# Side-chain recognition at the surface of an ankyrin repeat protein

A partner for this site on an ankyrin repeat domain-containing protein from Erysipelotrichaceae faced a mixed chemical problem. Nonpolar side chains lay among glutamates and exposed backbone groups, spread over short helices and loops. Covering nonpolar surface is generally favorable, but polar groups stripped of water need new partners.

The target sequence was: MKDTLLAKELLNGVWDVDHAAVKRALTYGADANWIFNGYPILVHAVYTRDLEMVELLISHGASQVGEALGFALESGLGEMVEPLAYQGIVPKAIKVDERFGPHPERFSLPKHTLQSMQA

The starting design, a 66-residue minibinder with two helices, was: PFTKKEIEVIEKFIRYLEAVYLYLKIVLKFLKEGKISKKEFKEFMEFIASFLAKQYKKFKKELKNA

Structure prediction before any mutation:
């Protein structure tokens, strides 16, 4: 399955809080460390406040926990802090773009995918 | 007396402090378990200090403008 399709399904699934769609995308090879609009998919999931989605992404290899923890602290999302801190205790500063949200035509794709899309 | 908008700003700041408190409780747990080095602890404290200073400045500005 092409990375562009998987990337769109992963991002849309996270923003729609569709656990089955996200799990399906990850099972078919989506990368849980992909960056969309300058932020890891894990940060997008933290913004939606869905703990199950965060745990799903981490269980499938999401490792940018420091960025997610920093975002949760910066945003006052106390309910997201505990599960993230257990995964990685060192927060990293992150800047939240006001355009941060589901914008399929504006999301960043993995470098390999971007090269295949250039024409 | 404080307006509703001013109370909302104060509530937001307190919710933010609660998030920091929850984080620090977990840091303390890891310290007791020996999972955090002195170097890592210094990094946590520097991050938290900078972060709190930033949030306090934002709080003062928002309260003044509410």
């Amino acid at each position: 399955m092409k990375d562009t399709l998987l990337a769109k399904e992963l991002l849309n699934g996270v923003w729609d809080v569709d656990h089955a769609a996200v799990k399906r995308a990850l099972t078919y090879g989506a990368d849980a460390n992909w960056i969309f609009n300058g932020y890891p998919i894990l940060v997008h999931a933290v913004y939606t406040r869905d703990l199950e989605m965060v745990e799903l992404l981490i269980s499938h290899g999401a490792s940018q926990v420091g960025e997610a923890l920093g975002f949760a602290l910066e945003s006052g999302l106390g309910e997201m802090v505990e599960p993230l801190a257990y995964q990685g205790i060192v927060p990293k500063a992150i800047k939240v773009d006001e355009r941060f949200g589901p914008h399929p035509e504006r999301f960043s794709l993995p470098k390999h995918t971007l090269q295949s899309m250039q024409a | 007396p404080f307006t509703k908008k001013e109370i909302e700003v104060i509530e937001k700041f307190i919710r933010y402090l609660e998030a920091v408190y929850l984080y620090l409780k977990i840091v303390l747990k890891f310290l007791k378990e020996g999972k955090i080095s002195k170097k890592e602890f210094k990094e946590f404290m520097e991050f938290i200090a900078s972060f709190l200073a930033k949030q306090y400045k934002k709080f003062k500005k928002e309260l003044k403008n509410a």

Every structure and every change in binding described here was predicted, and none was measured.

At the outset, the binder's first helix laid Y23, I26 and F30 across a target surface that included L73, A85, Y86 and I89. Its second helix set F47 against target P91 and A93, with F51 and K54 beside target E74. Throughout, residues numbered 69 and above belong to the target. Each variant was made from the running best, initially the starting design, and compared with it.

## R15E

The predicted effect of R15E was negligible, and the change was not kept. Arginine at this first-helix position only grazed target G76, as did glutamate, suggesting that its charge mattered little at the rim of the interface.

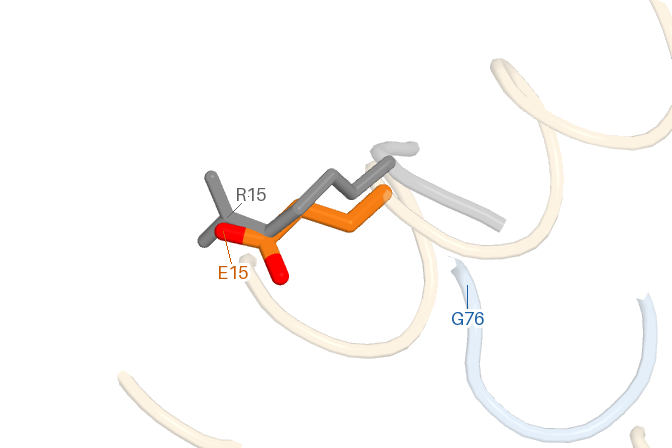
R15E beside target G76, with the old side chain in gray, the new one in orange and the target in blue. These views use one predicted model apiece and draw its polar contacts as dashes; the discussion ignores those that don't recur across predictions.

## Y23S/F47I

Y23S/F47I had a negative predicted effect. Binder Y23 had rested against target L69, L73, V81, A85, I89 and P91 while hydrogen-bonding to the I89 backbone, and F47 had covered P91 and A93. The variant could not be placed reliably on the target. Removing both rings probably sacrificed buried surface, although the cost of each could not be separated.

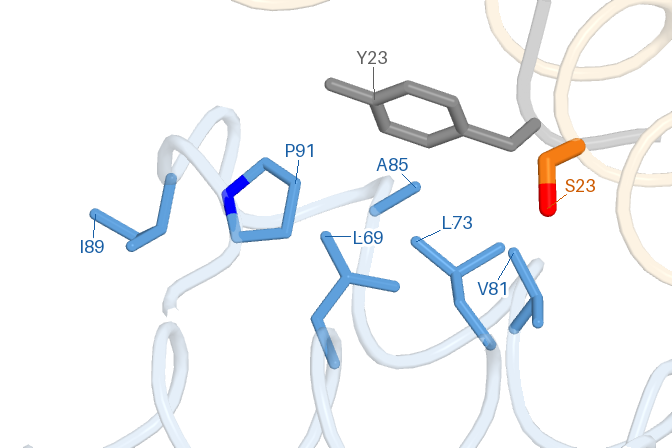
Y23S among target L69, L73, V81, A85, I89 and P91.

## A19L

For A19L, in the first helix, the predicted effect was neutral. Alanine had sat against target G76, where the absence of a side chain permits close approach. Leucine's placement was uncertain, so the contacts offered no explanation, and alanine stayed.

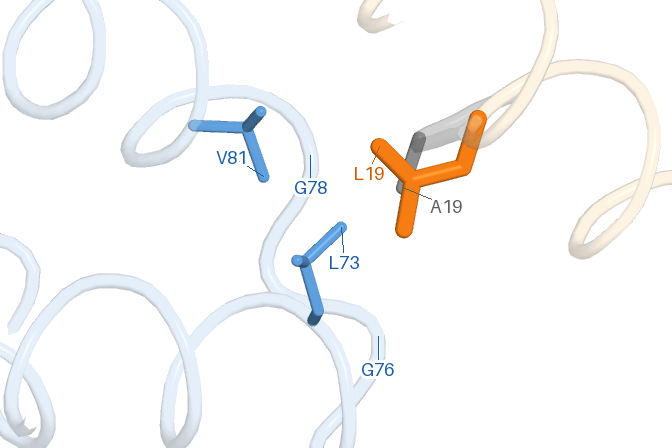
A19L with target L73, G76, G78 and V81.

## A19N/I26W/F51Y

Together, A19N/I26W/F51Y gave a negative predicted effect. Binder A19 had met target G76, I26 had lain against E82, A85 and I89, and F51 had covered L73 and E74. No dependable complex emerged. Tryptophan's bulk or the added polarity at the other two positions might have disturbed the fit.

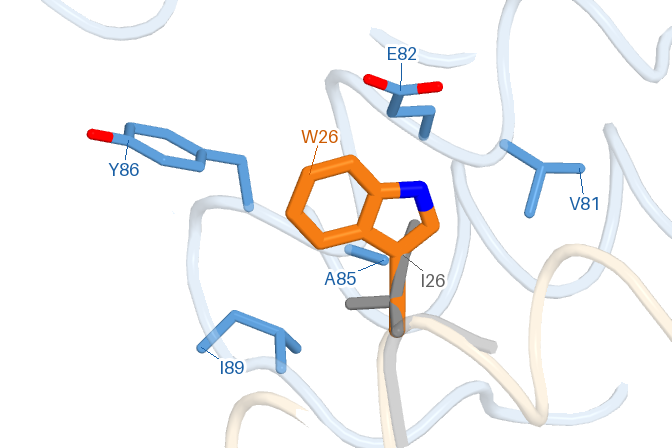
I26W with target V81, E82, A85, Y86 and I89.

## F44I

The predicted effect of F44I was large and positive, making this variant the running best. Phenylalanine in the second helix had only skimmed target P91, whereas isoleucine settled against I89 and V90. Binder F47 gained contact with target K92, while Y23 lost its packing against I89. The smaller, branched side chain apparently fitted this target loop better than a flat ring.

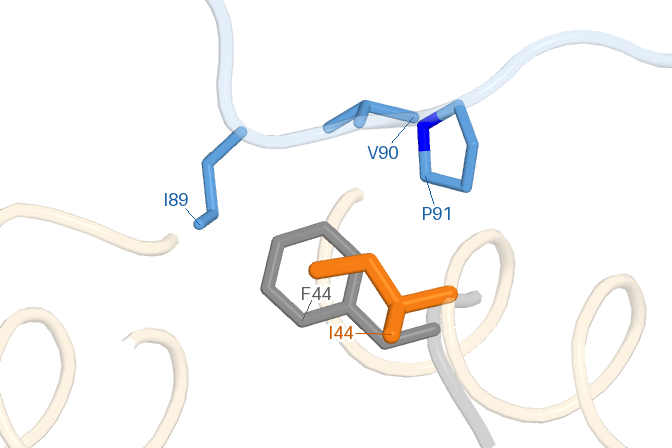
F44I beside target I89, V90 and P91.

## I26S

With I26S, the predicted effect was negative. In the running best, isoleucine lay against target E82, A85 and Y86; serine instead hydrogen-bonded to the A85 backbone. Binder L22 picked up target G78, but F47 lost G70 and E74. The new bond seemingly did not repay the lost packing, plausibly because serine could bond equally well to water.

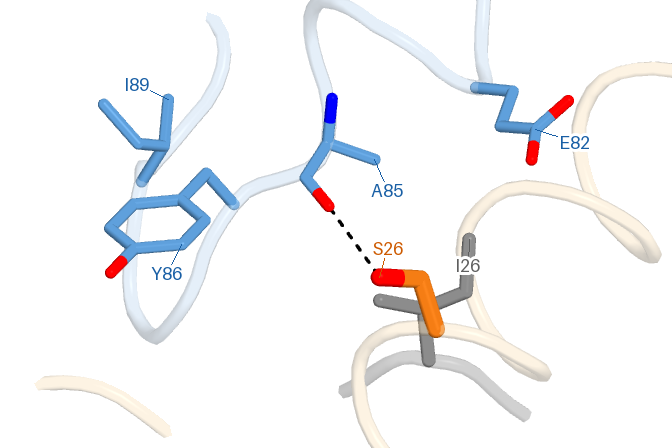
I26S with target E82, A85, Y86 and I89.

## A19T/I44K/F51Y

A strongly negative predicted effect followed A19T/I44K/F51Y. Beforehand, binder A19 had just brushed target L73, I44 had engaged I89 and V90, and F51 had covered L73 and E74. The new arrangement was unresolved. A lysine charge against nonpolar loop residues was a plausible liability, but the accompanying changes could also have contributed.

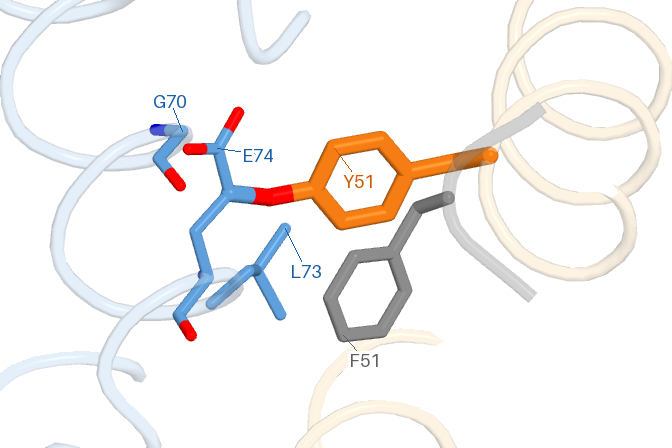
F51Y near target G70, L73 and E74.

## Y23A/F47Y

The predicted effect of Y23A/F47Y was large and negative. Alanine could supply neither the broad packing of binder Y23 nor its hydrogen bond to the target I89 backbone. Binder F47 had spanned target G70, L73, E74, P91, K92 and A93, where an added hydroxyl might have been hard to accommodate. Without a trustworthy model of the variant, both explanations remained tentative.

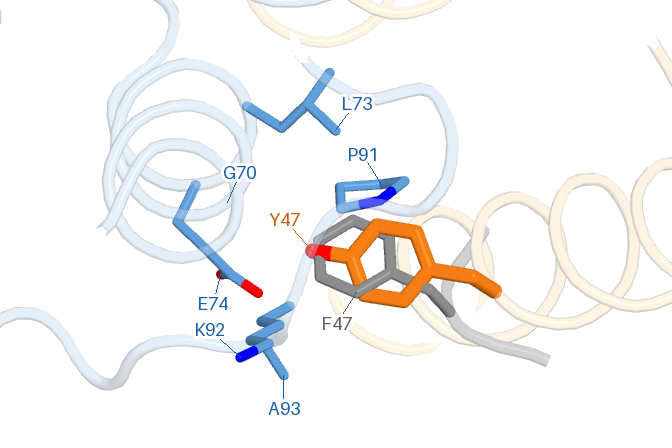
F47Y among target G70, L73, E74, P91, K92 and A93.

## F30G

F30G, late in the first helix, produced a negative predicted effect. Phenylalanine had covered target Y86 and I89, while glycine made no lasting contact. Binder K29 also lost its hydrogen bond to Y86, I36 in the binder's loop lost I89, and F47 lost L73, although Y16 gained E74. The ring probably supported neighboring contacts, and glycine may also have loosened the helix.

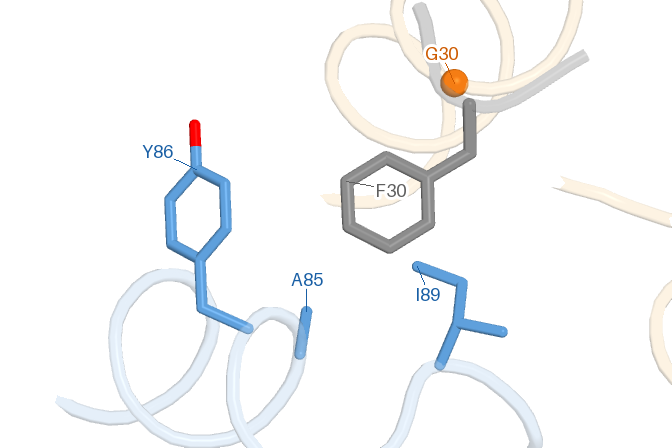
F30G beside target A85, Y86 and I89.

## A19G/I26W/K54H

For A19G/I26W/K54H, the predicted effect was strongly negative. Binder A19 had scarcely reached target L73, but I26 had met E82, A85 and Y86, and K54 had formed a salt bridge with E74. No reliable geometry was obtained. Histidine, shorter and mostly uncharged, was unlikely to preserve that bridge, and tryptophan's size or glycine's flexibility could have added to the cost.

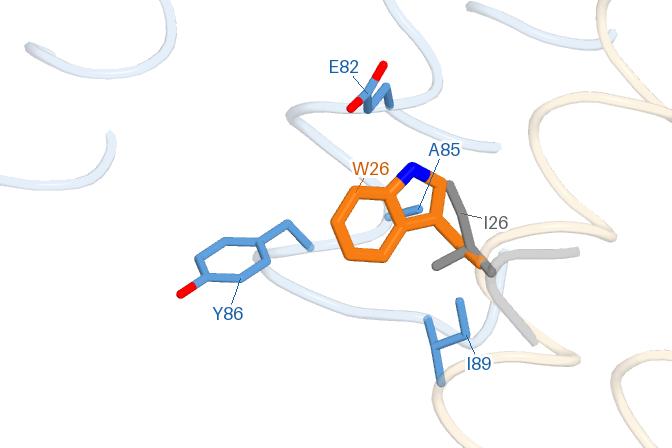
I26W with target E82, A85, Y86 and I89.

## Y16N/L22I/K58R

Y16N/L22I/K58R had a positive predicted effect, and all three changes entered the running best. In the first helix, N16 exchanged tyrosine's packing on target G76 for a hydrogen bond to its backbone, and I22 reached G78 and V81 where leucine had held no stable contact. Position 58, in the second helix, remained unengaged. Binder A19 regained target G76, and Y23 regained its packing against I89. The first helix appeared better seated, though no single change could be credited.

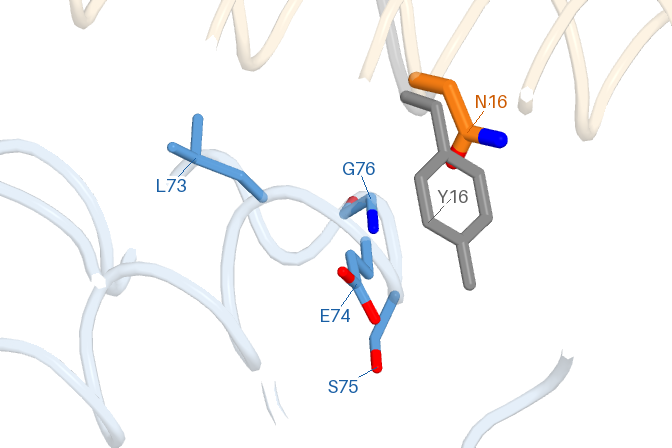
Y16N near target L73, E74, S75 and G76, with the old binder laid onto the new pose.

## F51A/Q55H

The predicted effect of F51A/Q55H, both in the second helix, was positive, and the pair was carried forward. Alanine gave up phenylalanine's packing on target L73 and E74, only brushing the latter. Histidine, replacing a glutamine that had hardly reached E74, lay against that residue and hydrogen-bonded to the L73 backbone. Binder R58 now bonded to the E74 backbone and F47 regained E74, while I44 lost I89. Removing the ring may have made room for these polar contacts, but neither change was tested alone.

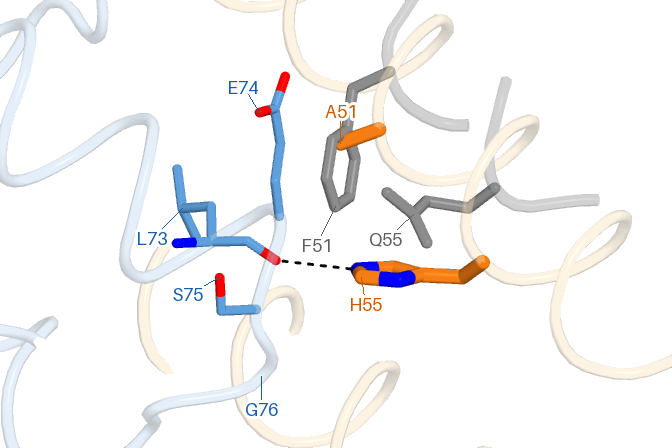
Q55H and F51A with target L73, E74, S75 and G76.

## I7L/Y23N

I7L/Y23N brought a large negative predicted effect. Binder I7, early in the first helix, had made no persistent contact, whereas Y23 had occupied the nonpolar patch between target L69 and P91 and bonded to the I89 backbone. The variant's binding mode was uncertain. Replacing that ring with a short, polar amide seemed the likelier cause, although it was not isolated.

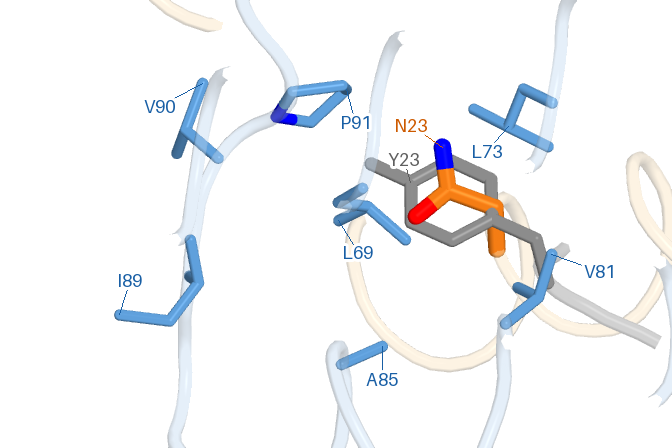
Y23N among target L69, L73, V81, A85, I89, V90 and P91.

## F47S

On its own, F47S had a negative predicted effect. Phenylalanine had bridged G70, L73 and E74 on a target helix and P91, K92 and A93 on the loop. Serine retained only P91. New packing between binder K54 and target E74 apparently could not compensate for the uncovered surface.

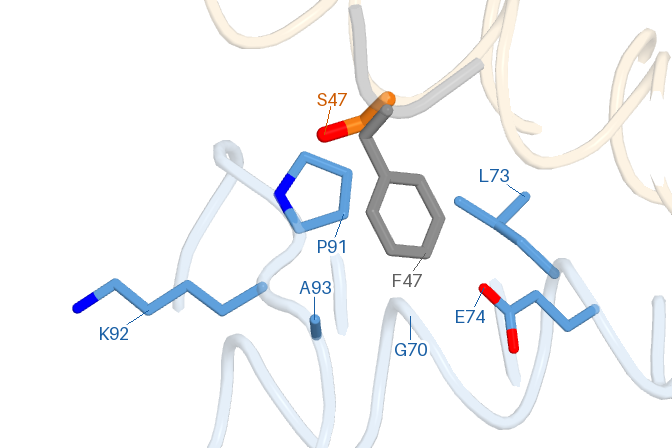
F47S with target G70, L73, E74, P91, K92 and A93.

## V9I

V9I left predicted binding essentially unchanged and was not retained. Neither side chain at this first-helix position kept contact with the target, consistent with a conservative change outside the interface.

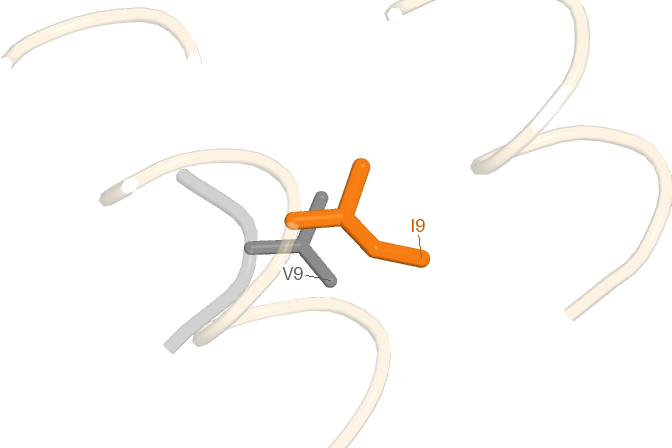
V9I, with no target residue close enough to be drawn.

## E40R/E43L/I44H

The predicted effect of E40R/E43L/I44H, all in the second helix, was strongly negative. Arginine traded glutamate's packing on target V90 for a hydrogen bond to the G88 backbone. Leucine rested on V90, which E43 had only grazed, and histidine preserved isoleucine's contact there. Elsewhere, binder I22 gained target E82, but Y23 lost both its hydrogen bond and its packing with I89, and V27 lost I89 too. Locally reasonable contacts thus seemed to come at the expense of the first helix's hold on the loop.

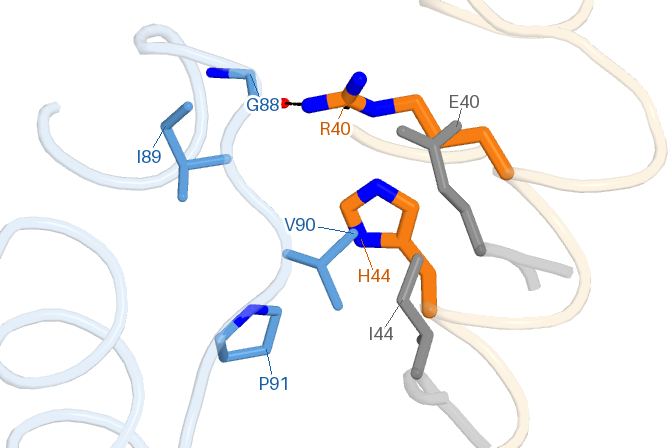
I44H and E40R beside target G88, I89, V90 and P91.

## K61E

No appreciable predicted effect accompanied K61E, and the running best stood. Neither lysine nor glutamate, near the end of the second helix, engaged the target consistently, which probably explained the tolerance of a reversed charge.

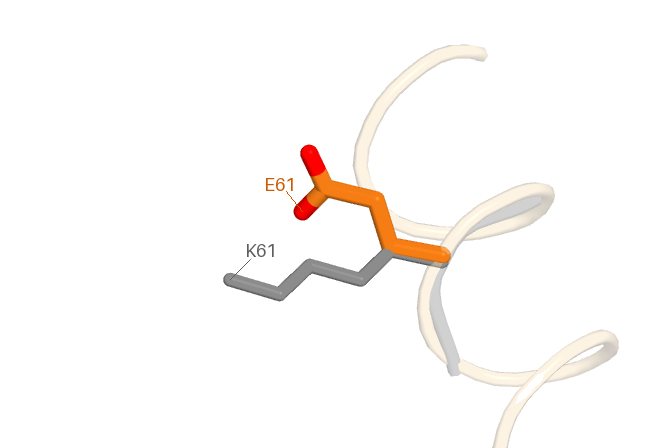
K61E, with no target residue near enough to be shown.

## The best design and what the predictions favored

The best design overall carried Y16N/L22I/F44I/F51A/Q55H/K58R: PFTKKEIEVIEKFIRNLEAVYIYLKIVLKFLKEGKISKKEFKEIMEFIASALAKHYKRFKKELKNA

Relative to the start, the predicted effect was large and positive, and the interface was modelled with confidence.

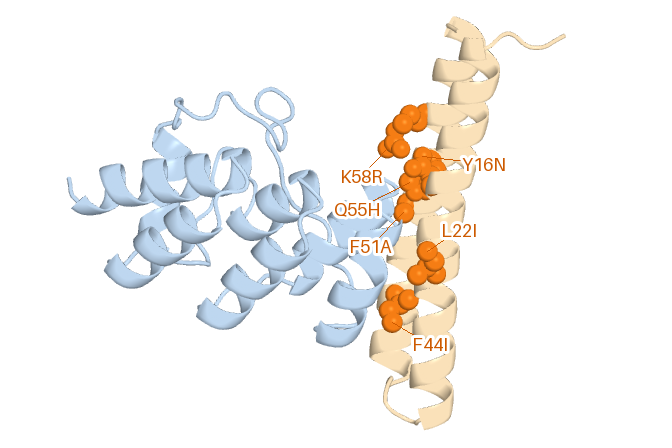
The whole final complex, with the target in pale blue, the binder in pale orange and the side chains that differ from the start as orange spheres.

The predictions favored a nonpolar center built on two binder rings: tyrosine at 23, combining broad packing with a hydrogen bond to the target I89 backbone, and phenylalanine at 47, spanning helix and loop. Binder I26 and F30 extended that cover over target A85, Y86 and I89. At binder position 44, beside target V90, compact isoleucine was much preferred to phenylalanine.

Around this center, the favored combinations placed binder I22 against target G78 and V81, asparagine at 16, and alanine at 51 alongside histidine at 55. Binder H55 and R58 bonded to the target backbone at L73 and E74, while K54 paired with the E74 charge. The separate worth of these residues remained unresolved.

The predictions argued against serine at binder positions 26 or 47 and glycine at 30. On the less direct evidence of combined changes, they also disfavored small or short polar replacements at 23, tryptophan at 26, and lysine or histidine at 44. The single changes at 9, 15, 19 and 61 made little difference. Overall, new hydrogen bonds accompanied better predicted binding only where the central packing survived.